# Side-chain replacements in a minibinder against an Arthrobacter transcriptional repressor

How does a small helical protein grip a surface where greasy side chains sit among amides, hydroxyls and exposed backbone? It has to cover the hydrocarbon without stranding the polar groups. That was the problem on this transcriptional repressor from Arthrobacter (the sequence may represent a single domain), and the starting point was a 63-residue minibinder.

Target: MMRTTRRRTALMDLLTSSDRFQSAQELHTALARHGEPLALSTVYRALQHFVDSGDVHVFHAANGETLYRRCTRPDHHGHLICRLCGKTEELKAATVDIWSADLGRTLGFDEISPVTEIVGTCQDCAV

Starting binder: GPPGRQLTLREFVGSAQRFLAAAPDATPADLRAFLLVHLSYLPEEDRREARRRFRRLVEEAQR

Co-folded model of the target and the binder:
């Protein structure tokens, strides 16, 4: 019980420290590097628990990589994600805020709170 | 299409291949956890075929 709580906390701390989508393997390696090693099976089960509870978002890249990211706070950033490799770039909050507020004004919505994920193909994957 | 929770069977096979390549020392528990988690992302009608394909990929990786 206590070990399970500590293990979940360590994994969530790693997810919280980055806005980027990360694979289970990356998270598993990072846990070991930070002195909190978990079996890979435990990492998958914990990630699924967080996904089921709504704390973590999952993205399935076209190259077959499954990536995880903590659901963001209310003053959200957007992300640009490569559909092939999952490379993620943070969108500037001001740009998303300006565009989404203008859409709300035009379409008759108040209290706009954007949650923005844009999918494309990065230049490294484009040949 | 847009990103989300829905996994296609093609994406599942790619994910399994990457997992097996990245974790050559995966234990039976690791294999089961990977499979069960990814089945939950698949449409129910694809799950039987996904299990069959995963078994084949694991057998091939163990040669």
């Amino acid at each position: 019980m206590m070990r399970t709580t500590r293990r979940r906390t360590a994994l969530m701390d790693l997810l919280t420290s980055s806005d980027r989508f990360q694979s289970a393997q990356e998270l598993h390696t990072a846990l070991a590097r930070h002195g909190e090693p978990l079996a890979l099976s435990t990492v998958y089960r914990a990630l699924q628990h967080f996904v089921d509870s709504g704390d973590v978002h999952v993205f399935h890249a076209a190259n077959g990589e499954t990536l995880y990211r903590r659901c963001t706070r209310p003053d959200h950033h957007g992300h640009l994600i490569c559909r092939l490799c999952g490379k993620t770039e943070e969108l500037k909050a001001a740009t998303v805020d300006i565009w989404s507020a203008d859409l709300g004004r035009t379409l008759g919505f108040d209290e706009i709170s954007p949650v923005t994920e844009i999918v494309g193909t990065c230049q490294d994957c484009a040949v | 299409g847009p990103p989300g929770r829905q996994l296609t069977l093609r994406e599942f096979v790619g994910s399994a291949q990457r997992f097996l390549a990245a974790a050559p020392d995966a234990t039976p528990a690791d294999l089961r956890a990977f499979l069960l988690v990814h089945l939950s992302y698949l449409p129910e009608e694809d799950r039987r075929e996904a299990r069959r394909r995963f078994r084949r990929l694991v057998e091939e990786a163990q040669r």

The binder's first helix lay against the target's N63, G64 and E65, with binder R18 forming a salt bridge to E65. Its second helix crossed target S41, Y44 and Q48 and reached the strand residues V58 and H60. All structures and binding effects here are computational estimates, which only experiments could confirm.

## A23I + D30H

Binder A23, in a loop, grazed target L40, while D30 in the second helix hydrogen-bonded to target S41, including its backbone. The double mutant was a poorer predicted binder than the starting design and had no reliable pose. Histidine may have been a bad substitute for the small carboxylate, but isoleucine could also have been responsible.

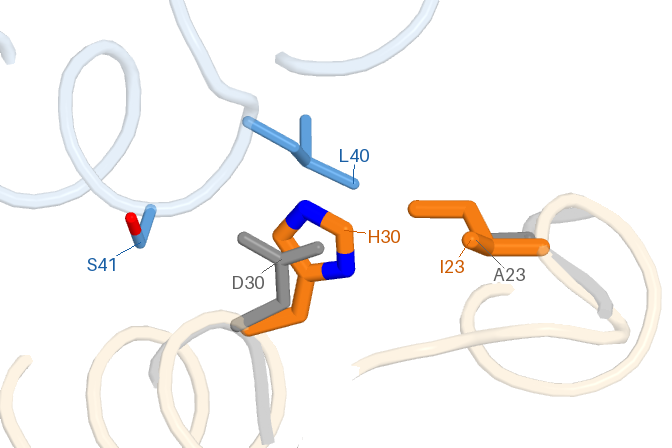
A23I + D30H overlaid on the earlier pose near target L40 and S41, with old side chains gray, new ones orange and target residues blue. The close-ups each come from a single predicted structure, whose polar contacts are dashed; the text follows the consensus of the predictions, so the two can differ.

## F34W + Y41F

In the binder's second helix, F34 rested on target Y44. Binder Y41 hydrogen-bonded to target Q48 and packed against Q48, V58 and H60. Predicted affinity rose sharply, and this mutant became the current lead.

W34 stayed on Y44, while F41 kept V58 and H60 but left Q48. Binder H38 gained packing on target T66. Meanwhile, binder S15 lost its backbone-to-backbone bond to target G64, binder F19 left target L40, and binder D30 lost one hydrogen bond to target S41. The larger indole may have covered Y44 better, or the strand patch may have preferred a ring without a hydroxyl; neither replacement was tested alone.

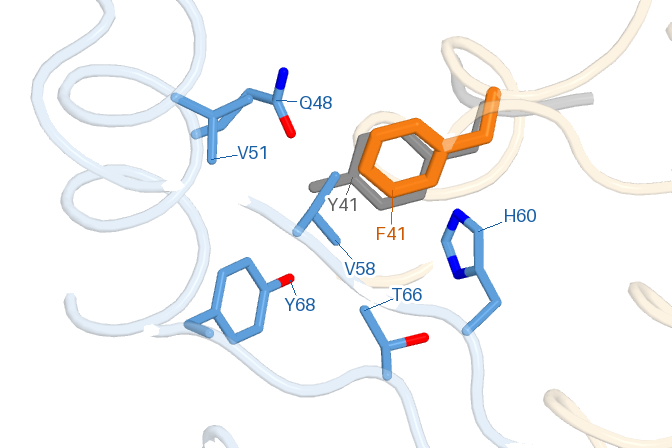
Y41F with target Q48, V58, H60 and neighboring residues.

## S15A

S15, in the binder's first helix, packed on target G64 and hydrogen-bonded to its backbone. With alanine there, computed binding went down steeply. A15 still touched G64, but the hydrogen bond was gone, as was binder H38's packing on target T66. Since alanine is serine minus the hydroxyl, that polar link probably helped position the helix.

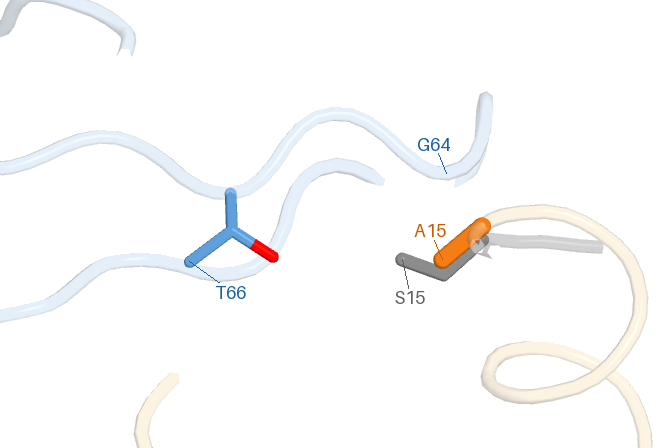
S15A beside target G64 and T66.

## A33P + W34R

These neighbors in the binder's second helix sat on target S41 and Y44, respectively. Replacing both was predicted to be severely damaging, and no dependable pose emerged. Proline disrupts a helix's backbone hydrogen bonding, and arginine trades a broad aromatic face for a flexible, charged chain. Either could have been enough.

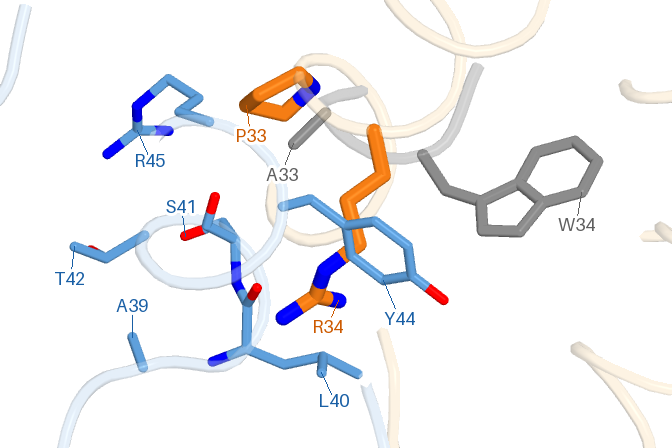
A33P + W34R overlaid on the earlier pose near target S41, Y44 and R45.

## V37I

Binder V37 packed against Y44 and Q48 on the target's helix. The isoleucine mutant was predicted to bind much worse than the current lead. The pose shifted, leaving I37 on target W99 and I118, away from its original partners. The result therefore reflected a different docking arrangement, and the contacts did not explain why one extra carbon caused the move.

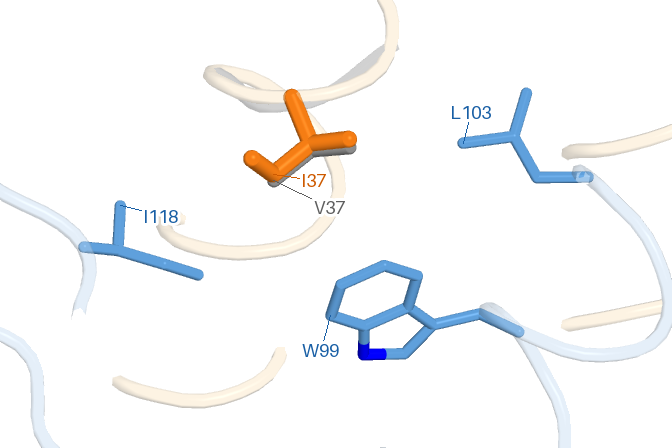
V37I near target W99, L103 and I118, with the old binder overlaid on the new pose.

## F19Q + A33L

F19, from the binder's first helix, lay on target Y44, and binder A33 touched target S41. Predicted affinity fell a long way, and the binder could not be placed with confidence. Glutamine removed an aromatic partner of Y44, while leucine may have crowded a spot suited to a methyl group. Their effects could not be separated.

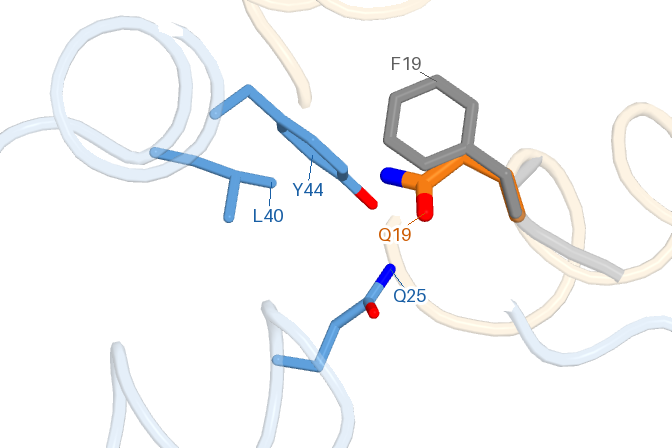
F19Q overlaid on the earlier pose near target Q25, L40 and Y44.

## S15L + F19Y

Both replacements fell in the binder's first helix, where S15 bonded to the target's G64 backbone and F19 contacted target Y44. This was a far poorer predicted binder, with no trustworthy pose. Leucine, like alanine, lacks the serine hydroxyl, so the result was consistent with S15A. Whether tyrosine at 19 added to the damage remained unknown.

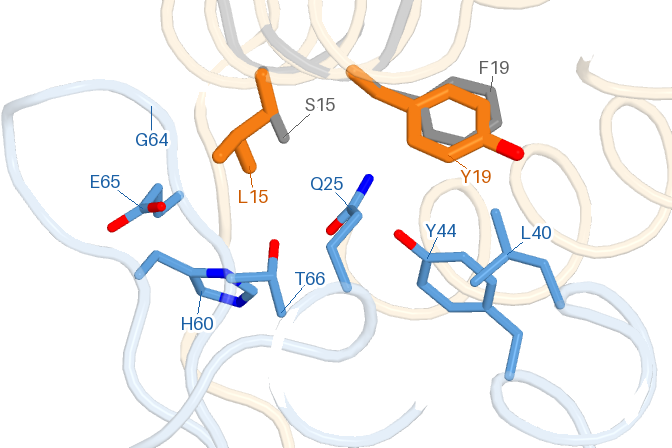
S15L + F19Y overlaid on the earlier pose near target Y44, G64 and T66.

## H38K

H38, in the binder's second helix, both hydrogen-bonded to and packed on target T66. Lysine was predicted to be highly damaging, and the modelled placement became uncertain. A compact imidazole holds its polar atoms in a fixed geometry, which a long, mobile amine probably could not reproduce.

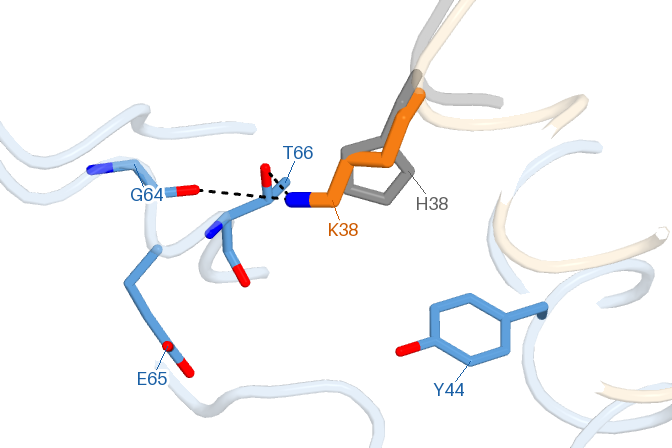
H38K with target Y44, G64, E65 and T66.

## A23Q

The binder's loop residue A23 had only a glancing contact with target L40. With glutamine in its place, computed binding went up, and the mutant took over as the current lead, retaining W34 and F41. Q23 packed against target Q25 and L40. Its extra reach likely helped, with methylenes to lay on the leucine and an amide comfortable at the interface's edge.

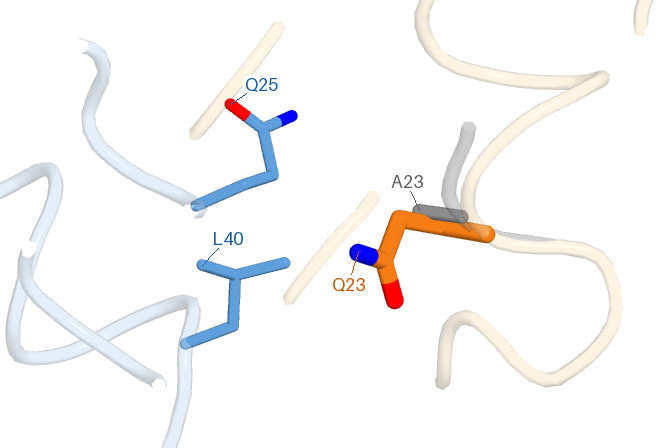
A23Q beside target Q25 and L40.

## V37I on the Q23 background

Binder V37, still lying on target Y44 and Q48, was again replaced with isoleucine. This time the change was predicted to be advantageous, and I37 joined the current lead.

I37 packed on target L47, Q48 and Y68 in place of valine's Y44 and Q48, while binder S15 lost its packing on target G64. The longer side chain apparently reached more hydrophobic surface. Only Q23 distinguished this sequence from the earlier V37I mutant, so it may have helped hold the pose in which isoleucine fitted.

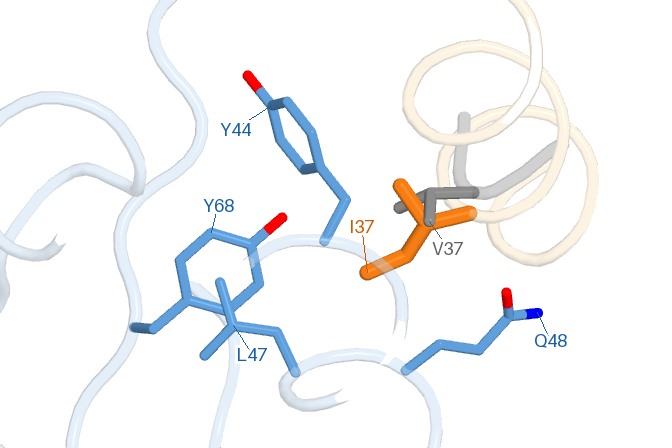
V37I among target Y44, L47, Q48 and Y68.

## F41L

Binder F41 spanned V58 and H60 on the target's strand. Leucine made a much poorer predicted binder, and the current lead stood. L41 touched V58 but no longer H60. Contacts appeared elsewhere, with binder P2 on target H57, binder H38 on target T66, and the binder's I37 backbone bonding to target Q48, yet they did not compensate. Hydrophobicity alone seemed insufficient here without the ring's reach and flat face.

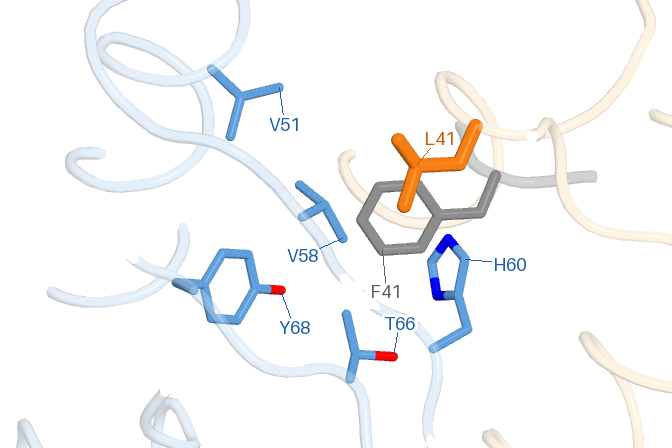
F41L with target V58, H60 and surrounding residues.

## P3V

P3, in the binder's N-terminal loop, had no persistent target contact. Valine was predicted to be tolerated, with no clear gain, and was not carried forward. V3 packed on target F21, H57 and E117, and binder G4 formed a backbone-to-backbone hydrogen bond with target V58. The cost of ordering a flexible tail may have offset these additions.

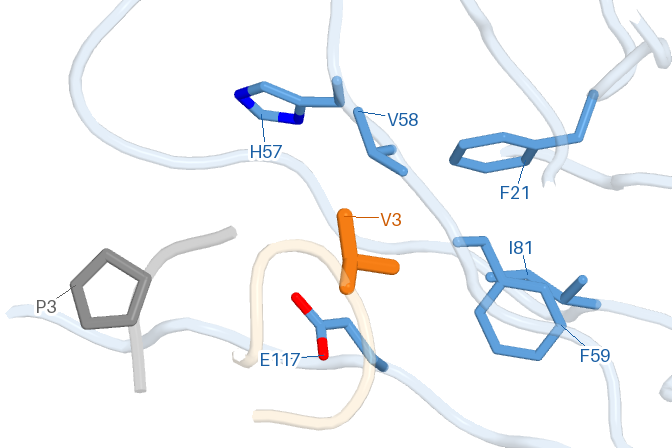
P3V near target F21, H57 and E117, with the old binder overlaid on the new pose.

## P3V + G14N

Neither binder P3 nor G14, in the first helix, engaged the target consistently. Predicted affinity was essentially unchanged, so the current lead stayed. V3 again met target F21, H57 and E117, now with a backbone hydrogen bond to E117, and the bond from binder G4 to target V58 recurred. N14 found no stable partner and seemed to add nothing to P3V.

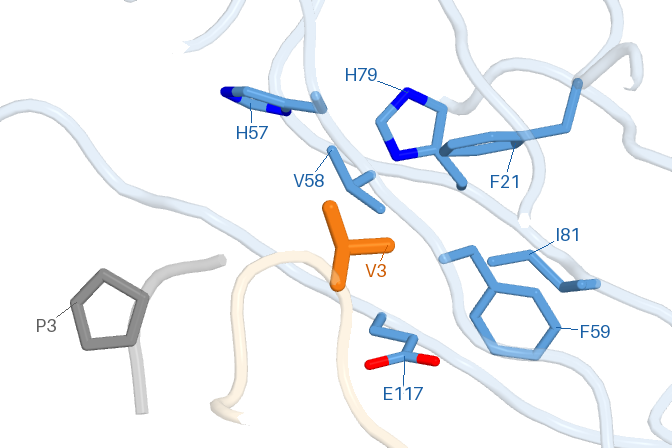
P3V in the double mutant near target F21, H57 and E117, with the old binder overlaid on the new pose.

## G14N

Here binder G14, which lacked a regular target partner, was replaced alone. The mutant was predicted to bind about as well as the current lead and was not kept. N14 just brushed target A62, N63 and G64, suggesting a position too peripheral for the amide to matter.

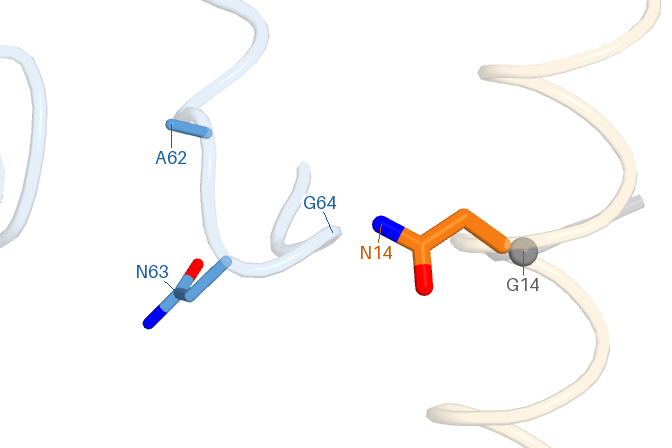
G14N beside target A62, N63 and G64.

## G4L

G4 belonged to the binder's N-terminal loop and made no lasting target contact in the current lead. Computed binding stayed level with leucine, so glycine remained. L4 did pack on target V58, but as with P3V, extra contact from the tail apparently counted for little.

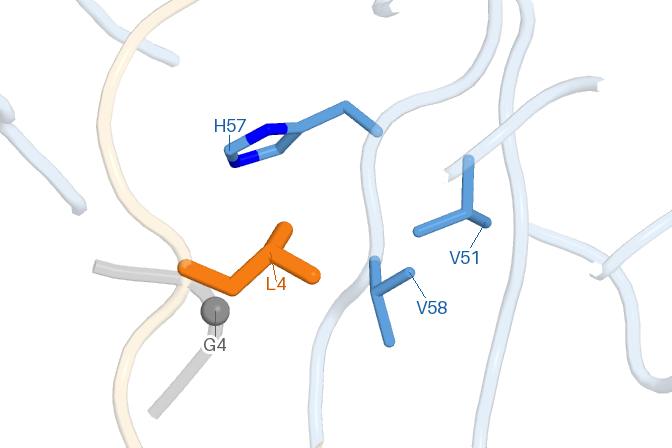
G4L near target V51, H57 and V58.

## L7S

Further along that loop, binder L7 leaned on target H60. The serine mutant was predicted to bind far worse and yielded no convincing pose. A short polar side chain probably could not cover H60, and it may also have weakened the loop's packing against the binder itself. F41L had likewise given up a contact with H60.

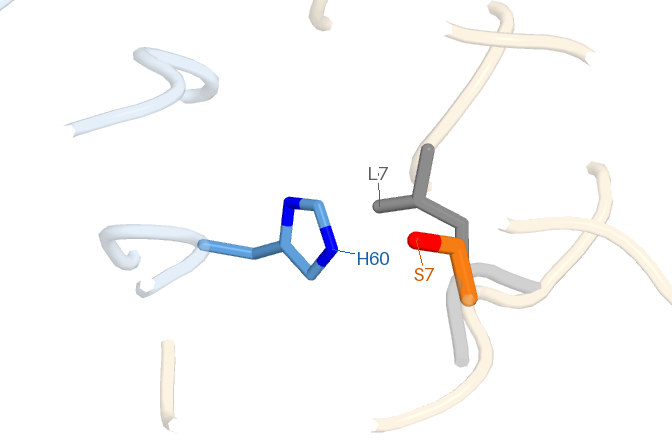
L7S overlaid on the earlier pose beside target H60.

## L31R

L31 sat in the binder's second helix without a consistent target contact. Arginine was predicted to be tolerated, offering no advantage over the current lead. R31 made no regular contact either, which likely explained why such a large chemical change had so little effect.

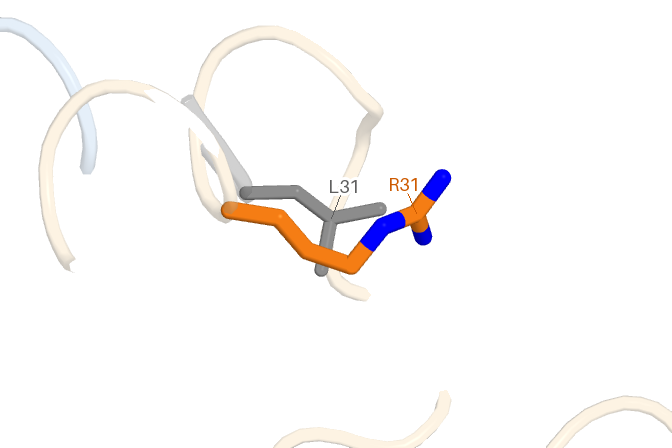
L31R, with no target residue close enough to be drawn.

## The resulting design and the target's preferences

The best design carried A23Q + F34W + V37I + Y41F. It was a far better predicted binder than the starting sequence, and its interface was modelled with confidence.

Final binder: GPPGRQLTLREFVGSAQRFLAAQPDATPADLRAWLLIHLSFLPEEDRREARRRFRRLVEEAQR

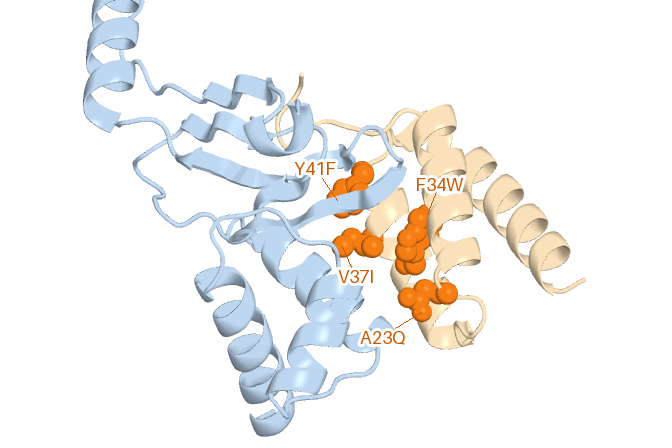
The whole final complex, with the target pale blue, the binder pale orange and side chains that differ from the start shown as orange spheres.

The predictions favored hydrophobic coverage of the target's helix and strands: a phenyl ring at binder position 41 across target V58 and H60, and leucine at 7 also on H60. Binder F19 and W34 covered target Y44, although neither was varied alone. Isoleucine at 37 suited target L47, Q48 and Y68, but only with Q23 present in the binder, reaching toward target L40.

They also favored compact polar partners, namely binder S15 for the target's G64 backbone and binder H38 for target T66. Binder D30 and A33 at target S41 were changed only in pairs, and binder R18's salt bridge to target E65 went untested, so keeping them was the cautious choice.

The tested replacements at binder positions 3, 4, 14 and 31 made little predicted difference. What the predictions argued against was removing the hydroxyl at 15, putting lysine at 38, shrinking the side chains at 7 or 41, and introducing proline and arginine together at 33 and 34.